# Fitting a nanobody to a YciI family protein

A methionine at the very start of the target's chain lies in the site studied here, along with a short piece of strand and the exposed faces of nearby helices. The target is a YciI family protein from Nevskia, possibly a single domain of it, and the binder is a 126-residue nanobody. All structures and effects described here come from computation, with no experiment behind them.

Target sequence: MKHFLVESTYLVPLATLETVRGAHRVYLQAGIDQGMVLCAGPQASGVGGVILVRGDSQETIEAFFASDPYVREGFARYRYVEFKPVLHAPLLADWTGAA

Starting nanobody: QVQLQESGGGLVQAGGSLRLSCAASGSISNILDSGWYRQAPGKEREFVAGISRRGYIGYADSVKGRFTISRDNAKNTVYLQMNSLKPEDTAVYYCAVLKPIRLSRSGFPVGFEYYWGQGTQVTVSS

Backbone model:
Amino acid sequence: MKHFLVESTYLVPLATLETVRGAHRVYLQAGIDQGMVLCAGPQASGVGGVILVRGDSQETIEAFFASDPYVREGFARYRYVEFKPVLHAPLLADWTGAA
Amino acid sequence: QVQLQESGGGLVQAGGSLRLSCAASGSISNILDSGWYRQAPGKEREFVAGISRRGYIGYADSVKGRFTISRDNAKNTVYLQMNSLKPEDTAVYYCAVLKPIRLSRSGFPVGFEYYWGQGTQVTVSS
Repeated sequence: MKHFLVESTYLVPLATLETVRGAHRVYLQAGIDQGMVLCAGPQASGVGGVILVRGDSQETIEAFFASDPYVREGFARYRYVEFKPVLHAPLLADWTGAA
Repeated sequence: QVQLQESGGGLVQAGGSLRLSCAASGSISNILDSGWYRQAPGKEREFVAGISRRGYIGYADSVKGRFTISRDNAKNTVYLQMNSLKPEDTAVYYCAVLKPIRLSRSGFPVGFEYYWGQGTQVTVSS
């Protein structure tokens, strides 16, 4: 089990991004429902978003995001930072991959 | 394989209403998302409304307040209630579901794919 911080950078104005933001959020909810995505949200700066996600490999996570409306439309570029969650709140024990 | 059967399209005057239905059958146990997309002549297919497995709902901004997506789990059917229709809503409407391609040994999806219905025409006259 591998864990990633995924940082998106918006490549289009906010008004254009908003045309697919509903679809994007429904898509991420599928990731949450499958236990892959822990949480996601826009950066306070407004330049992109942050997504915490887990899976078997970066290739698997990239395949998941290939169908994300932001990526499909070319409205955002994603970069992937793998990390090991060696410290975590007890509430997150199951997601951080102790099993 | 999952099969999607759409119904409810047709011709309606502006301001009118239609209700689209999408019945899913076959391999349905692992559907993650269900939703509606549309494609007008000469335009790309665009998102209209979606509902996740746990019931999170999203809409395109152009349809918010006019369209309502809902689901009947007993019938494996997703609906799109379209009110206050405008000529700009004229398009072929497609039902879509998101499914994992397969699961890994740990039970996580190794990839995702959309499955599409054949579409139903909605025409809104002025």

Residues are numbered sequentially along each chain, without an antibody numbering scheme. In the starting model, the binder's CDR1 and CDR2 loops face a helical stretch of the target from Val26 to Gln34, while CDR3 reaches toward target Met1, Met36 and Asp56. Each mutant is made from the current lead, meaning the best design so far, and compared with it.

## CDR1 and CDR3

What happens when binder Leu32 in CDR1 changes to Gly, together with Gly111 to Phe in CDR3?

Prediction: The pair is expected to hurt. Leu32 rests against target Ala30 and Gln34, whereas Gly111 only grazes target Ala63. The mutant cannot be placed on the target with confidence, so its contacts are unknown. Losing a nonpolar side chain or crowding the loop with a new ring could each be responsible.

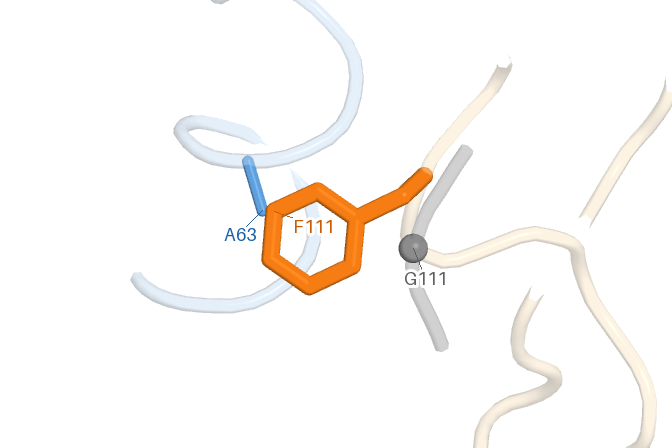
Gly111 to Phe is shown near target Ala63, with the old side chain gray, the new one orange and target residues blue, as in all the close-ups. Here and below, any dashes link polar atoms that lie close in one sampled model; some don't hold up in repeat predictions, and the text doesn't count them.

How does the binder respond to Phe108 to Arg in CDR3?

Prediction: This mutation is predicted to be harmful. The phenylalanine lies against target Met1 and Arg54, and with arginine there is no reliable model of the complex. A flexible, positively charged side chain is probably a poor substitute for a nonpolar ring beside a methionine and another arginine.

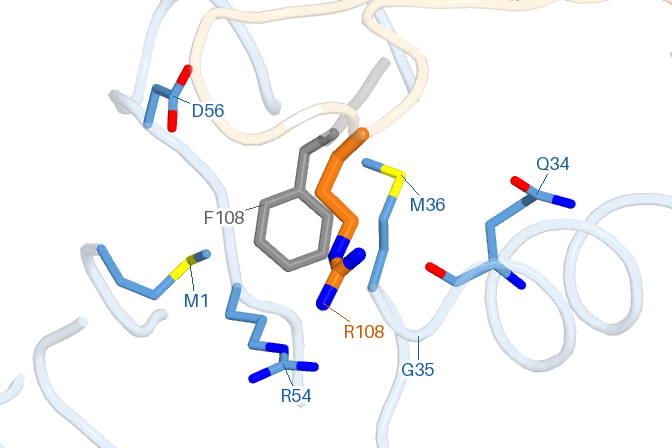
Phe108 to Arg is shown with target Met1, Met36, Arg54 and Asp56.

What about Leu32 to Phe in CDR1?

Prediction: Binding is predicted to strengthen greatly, and this mutant becomes the current lead. Phe32 meets the same target residues as leucine, Ala30 and Gln34, perhaps covering them better with its broad ring. CDR3 also adjusts: binder Ser106 gains a backbone hydrogen bond to target Asp56, and binder Phe108 adds target Gly35 and Met36. Binder Pro109 loses target Gln34, and binder Phe112 loses target Met36. Some of the benefit may therefore come from how the whole binder settles.

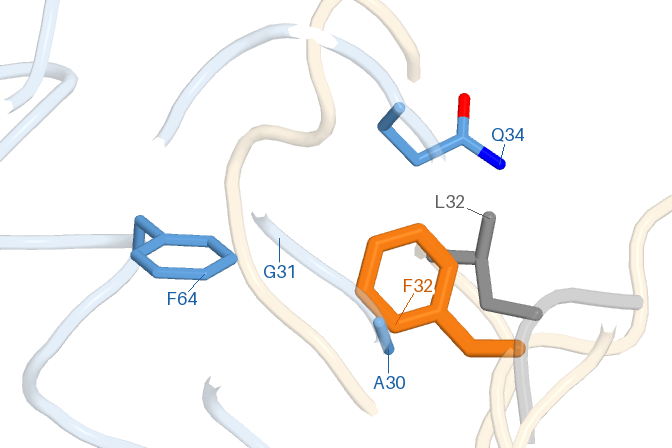
Leu32 to Phe is shown with target Ala30, Gly31, Gln34 and Phe64.

## The middle of CDR3 and its surroundings

With Phe32 in place, what follows from Tyr56 to Asn in CDR2 plus Phe108 to Arg?

Prediction: The combination is expected to hurt badly. In the current lead, Tyr56 lies along target Arg25, Val26 and Gln29, and Phe108 sits among target Met1, Gly35, Met36, Arg54 and Gly55. Replacing both rings with polar side chains leaves no trustworthy placement. Arg108 is already unfavorable alone in the starting design, so this mutant says little about Asn56.

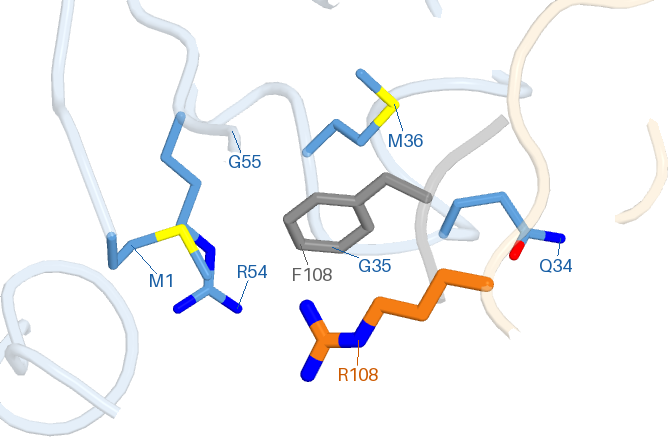
Phe108 to Arg, with the mutant laid onto the earlier design's pose, is shown with target Met1, Gly35, Met36 and Arg54.

Suppose CDR3 takes both Arg105 to Phe and Phe108 to Trp. What is the effect?

Prediction: Predicted binding weakens sharply. Arg105 makes only glancing contact with target Asp56, while Phe108 occupies the patch around target Met1 and Met36. The mutant's position on the target is uncertain. It both removes a positive charge near an aspartate and enlarges a closely surrounded ring, and this comparison cannot separate the two effects.

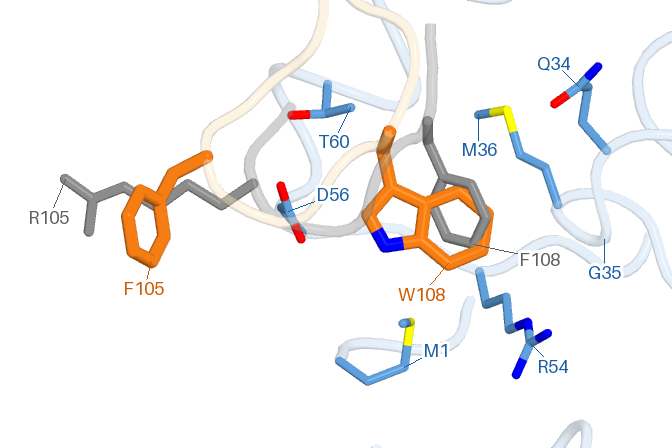
Arg105 to Phe and Phe108 to Trp are shown with target Met1, Met36, Arg54 and Asp56.

What does Phe108 to Trp do on its own?

Prediction: It is predicted to be very harmful. Tryptophan still reaches target Met1, Gly35, Met36 and Arg54, and touches Asp56 in place of Gly55. However, binder Ser106 loses its hydrogen bonds to target Asp56, and binder Pro109 leaves target Phe64. The larger ring seems to fit only by displacing the loop around it.

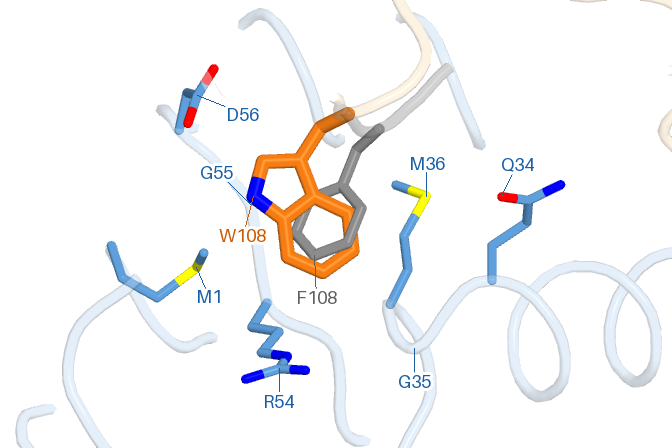
Phe108 to Trp is shown with target Met1, Gly35, Met36, Arg54 and Asp56.

How does Ser104 to Tyr fare, a little earlier in the same loop?

Prediction: A large loss of binding is expected. Ser104 hydrogen-bonds to target Asp56, whereas tyrosine leans on target Thr60. Binder Ser106 also loses its backbone hydrogen bond to Asp56, and binder Leu98 and Val110 leave target Tyr27 and Thr60, respectively. New contacts, including a backbone hydrogen bond between binder Val110 and target Phe64, do not compensate. A small hydroxyl side chain probably suits the turn beside the aspartate better than a bulky one.

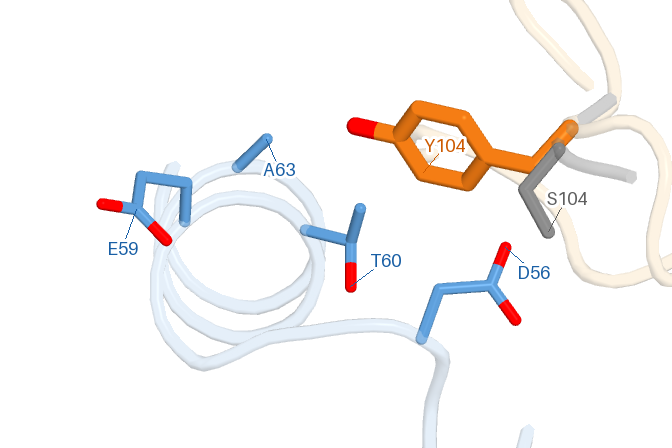
Ser104 to Tyr is shown with target Asp56, Glu59, Thr60 and Ala63.

What if a side chain is removed altogether, with Phe108 to Gly?

Prediction: This is expected to hurt severely. Glycine has nothing to offer the patch around target Met1, Met36 and Arg54, and no dependable arrangement of the complex emerges. The empty space and a more flexible loop may both contribute.

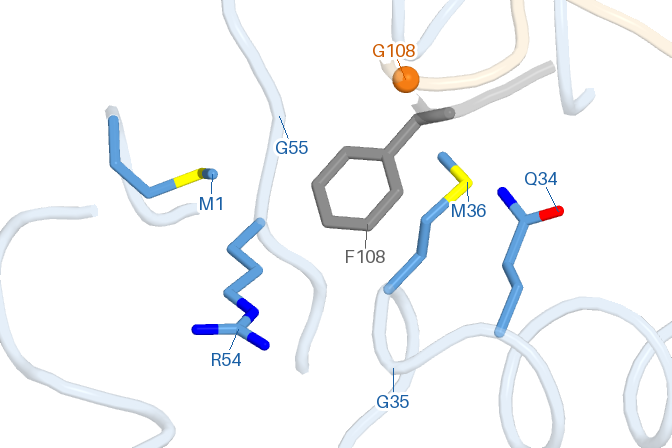
Phe108 to Gly is shown with target Met1, Gly35, Met36, Arg54 and Gly55.

Where does Phe108 to Leu, a nonpolar replacement, leave the design?

Prediction: Binding is predicted to be much weaker. Leucine keeps target Met1, Met36 and Arg54 but misses Gly35 and Gly55. Binder Ser106 loses its backbone hydrogen bond to target Asp56, although binder Phe112 gains one to target Ser67. Glycines leave the target's backbone exposed, and a flat ring can probably lie against it more closely than a branched side chain.

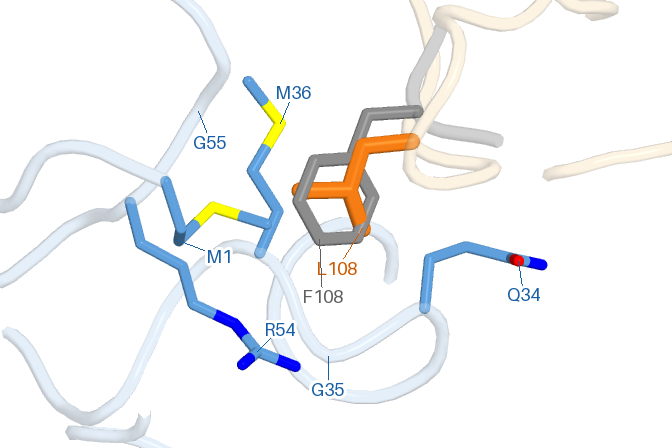
Phe108 to Leu is shown with target Met1, Gly35, Met36, Arg54 and Gly55.

And what of a different ring, with Phe108 to His?

Prediction: The mutation is predicted to be harmful. Of phenylalanine's partners on the target, histidine retains only Met1 and Met36. Its ring is flat but smaller and more polar. Together, the substitutions suggest that this patch selects for size, shape and nonpolar character at once.

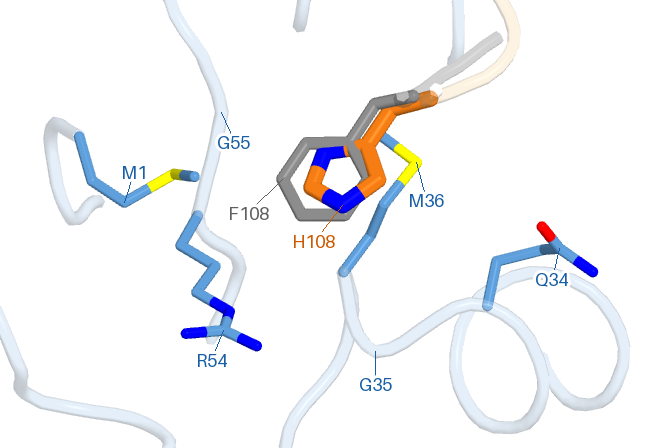
Phe108 to His is shown with target Met1, Gly35, Met36, Arg54 and Gly55.

## Along the target's helical face

What comes of pairing binder Asp33 to Leu in CDR1 with Ser52 to Thr in CDR2?

Prediction: The pair is expected to help, and it joins Phe32 in the current lead. Binder Asp33 touches target Val26, and leucine extends that contact to Tyr27. Thr52 keeps serine's contact with target Gln29 and its hydrogen bond to the target's own Asp33, while adding Ala30. Elsewhere, binder Phe32 gains target Tyr27, binder Tyr56 leaves target Arg25, and binder Asp61 is no longer close to the like-charged target Glu18. Both mutations add nonpolar surface against a fairly nonpolar helix face, a plausible source of the gain, but neither can be credited alone.

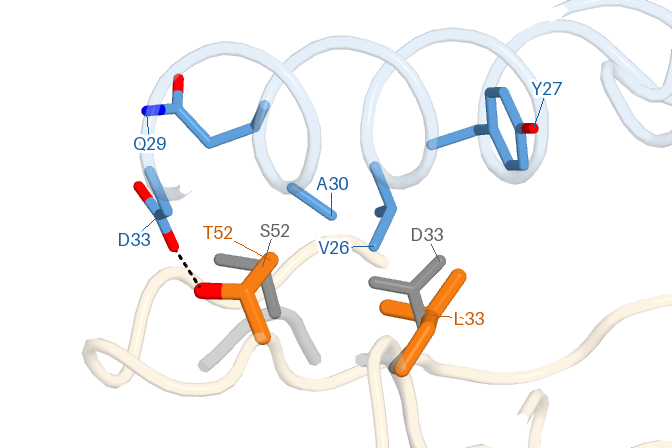
Binder Asp33 to Leu and Ser52 to Thr are shown with target Val26, Tyr27, Gln29, Ala30 and Asp33.

What is the effect of Tyr56 to Val in CDR2?

Prediction: It is predicted to be harmless, with no clear gain, so the current lead keeps tyrosine. Both side chains touch target Gln29, and in the mutant binder Phe47 also reaches target Val26. The smaller residue apparently supplies what this contact needs.

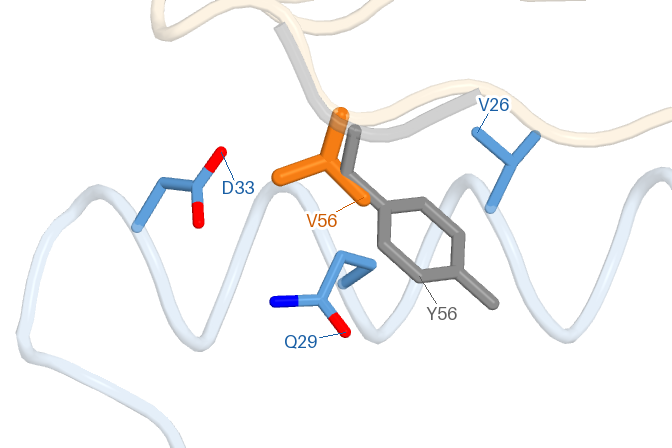
Tyr56 to Val is shown with target Val26, Gln29 and Asp33.

On this lead, which carries Leu33 and Thr52, how does Phe108 to Leu back in CDR3 turn out?

Prediction: It is again expected to hurt. Leucine holds target Met1 and Met36 but gives up Gly35, Arg54 and Gly55. Binder Pro109 picks up target Met36, while the salt bridge between binder Asp61 and target Arg21 disappears. The changes along the helix do not seem to remove the need for phenylalanine here.

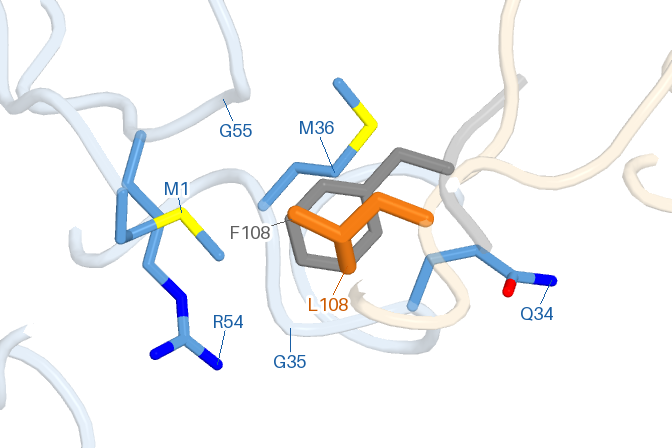
Phe108 to Leu is shown with target Met1, Gln34, Gly35, Met36 and Arg54.

What happens with Gly58 to Thr in CDR2?

Prediction: Binding is predicted to weaken. Glycine scarcely meets target Val26, whereas threonine lies against target Gly22, Arg25 and Val26 and hydrogen-bonds to the backbone of Gly22. Binder Phe47 gains target Val26 too. These added contacts do not explain the loss, though a branched side chain may be awkward so close to the helix.

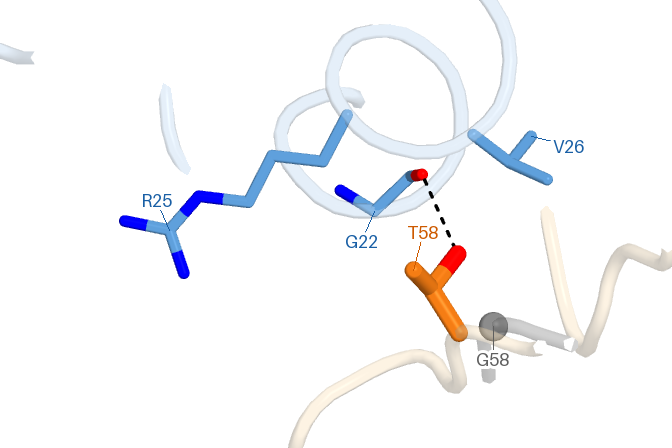
Gly58 to Thr is shown with target Gly22, Arg25 and Val26.

## On either side of binder Phe108

How does Gly107 to Val affect the design?

Prediction: This mutation is expected to hurt. Glycine only brushes target Gln34, and valine makes contact with target Met1. Meanwhile, binder Ser104 loses its hydrogen bond to target Asp56, and binder Arg105 and Ser106 lose their backbone hydrogen bonds to it. Binder Asp61 also comes near the like-charged target Glu18. Glycine probably permits a turn that valine cannot easily adopt.

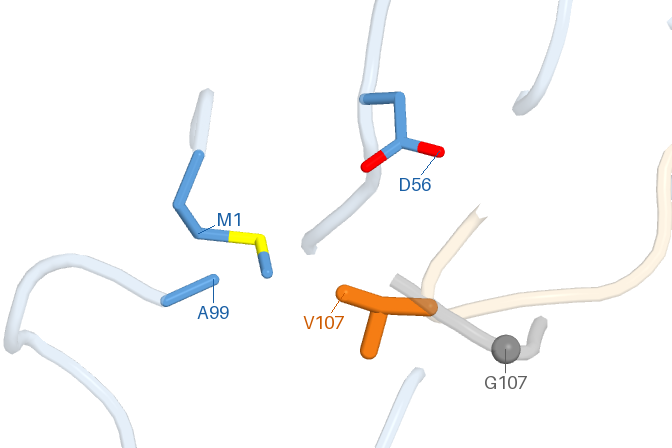
Gly107 to Val is shown with target Met1, Asp56 and Ala99.

What does Pro109 to Leu do?

Prediction: It is predicted to be helpful and is carried forward. Proline rests against target Gln34, while Leu109 forms a backbone hydrogen bond to it. Unlike proline, leucine has a backbone NH to donate and allows the loop more freedom, which may explain the gain. Binder Arg102 forms a salt bridge with target Glu59, and binder Phe108 and Val110 add target Gln34 and Met36, respectively. In exchange, binder Phe32 leaves target Gln34 and Phe64, and binder Thr52 leaves target Gln29.

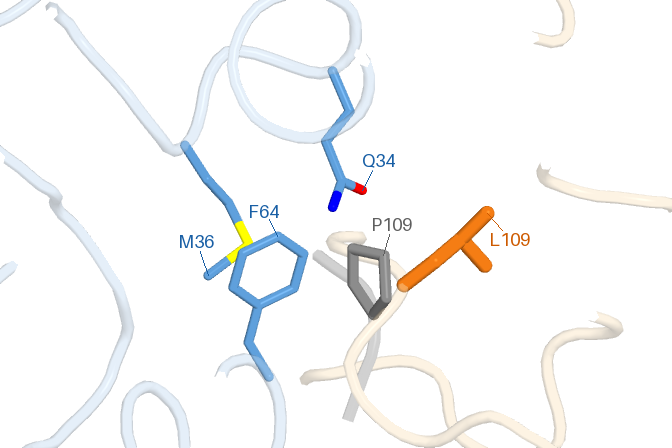
Pro109 to Leu is shown with target Gln34, Met36 and Phe64.

## The whole interface

The best design carries Leu32 to Phe, Asp33 to Leu, Ser52 to Thr and Pro109 to Leu. It is predicted to bind far better than the starting nanobody, and its interface is modelled with confidence.

Final nanobody: QVQLQESGGGLVQAGGSLRLSCAASGSISNIFLSGWYRQAPGKEREFVAGITRRGYIGYADSVKGRFTISRDNAKNTVYLQMNSLKPEDTAVYYCAVLKPIRLSRSGFLVGFEYYWGQGTQVTVSS

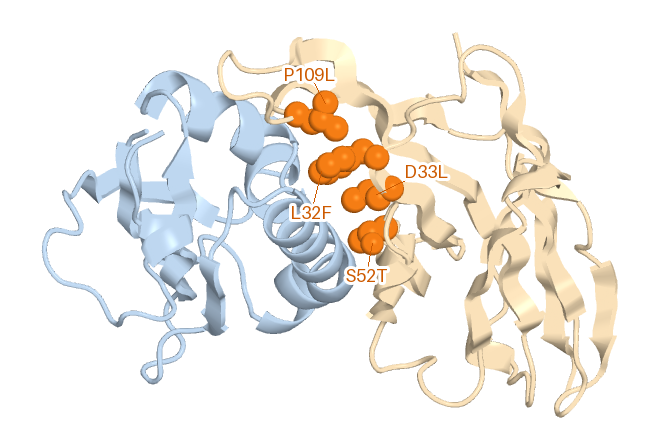
The final complex is shown with the target pale blue, the binder pale orange and the side chains that differ from the start as orange spheres.

The predictions favor phenylalanine at binder position 108, against target Met1, Gly35, Met36, Arg54 and Gly55. Every replacement tried there, whether larger, smaller or charged, does worse. Nearby, they favor small Ser104 and flexible Gly107 in a turn that hydrogen-bonds to target Asp56, and leucine over proline at 109, where the backbone can bond to target Gln34.

Against target Tyr27 and Ala30, the predictions favor an aromatic ring at binder position 32, along with nonpolar Leu33 and Thr52 as a pair, the threonine preserving a hydrogen bond to target Asp33. Binder position 56 accepts valine as well as tyrosine. The changes to avoid are replacing Phe108 and adding bulk at binder positions 58, 104 or 107, where new contacts come with weaker predicted binding.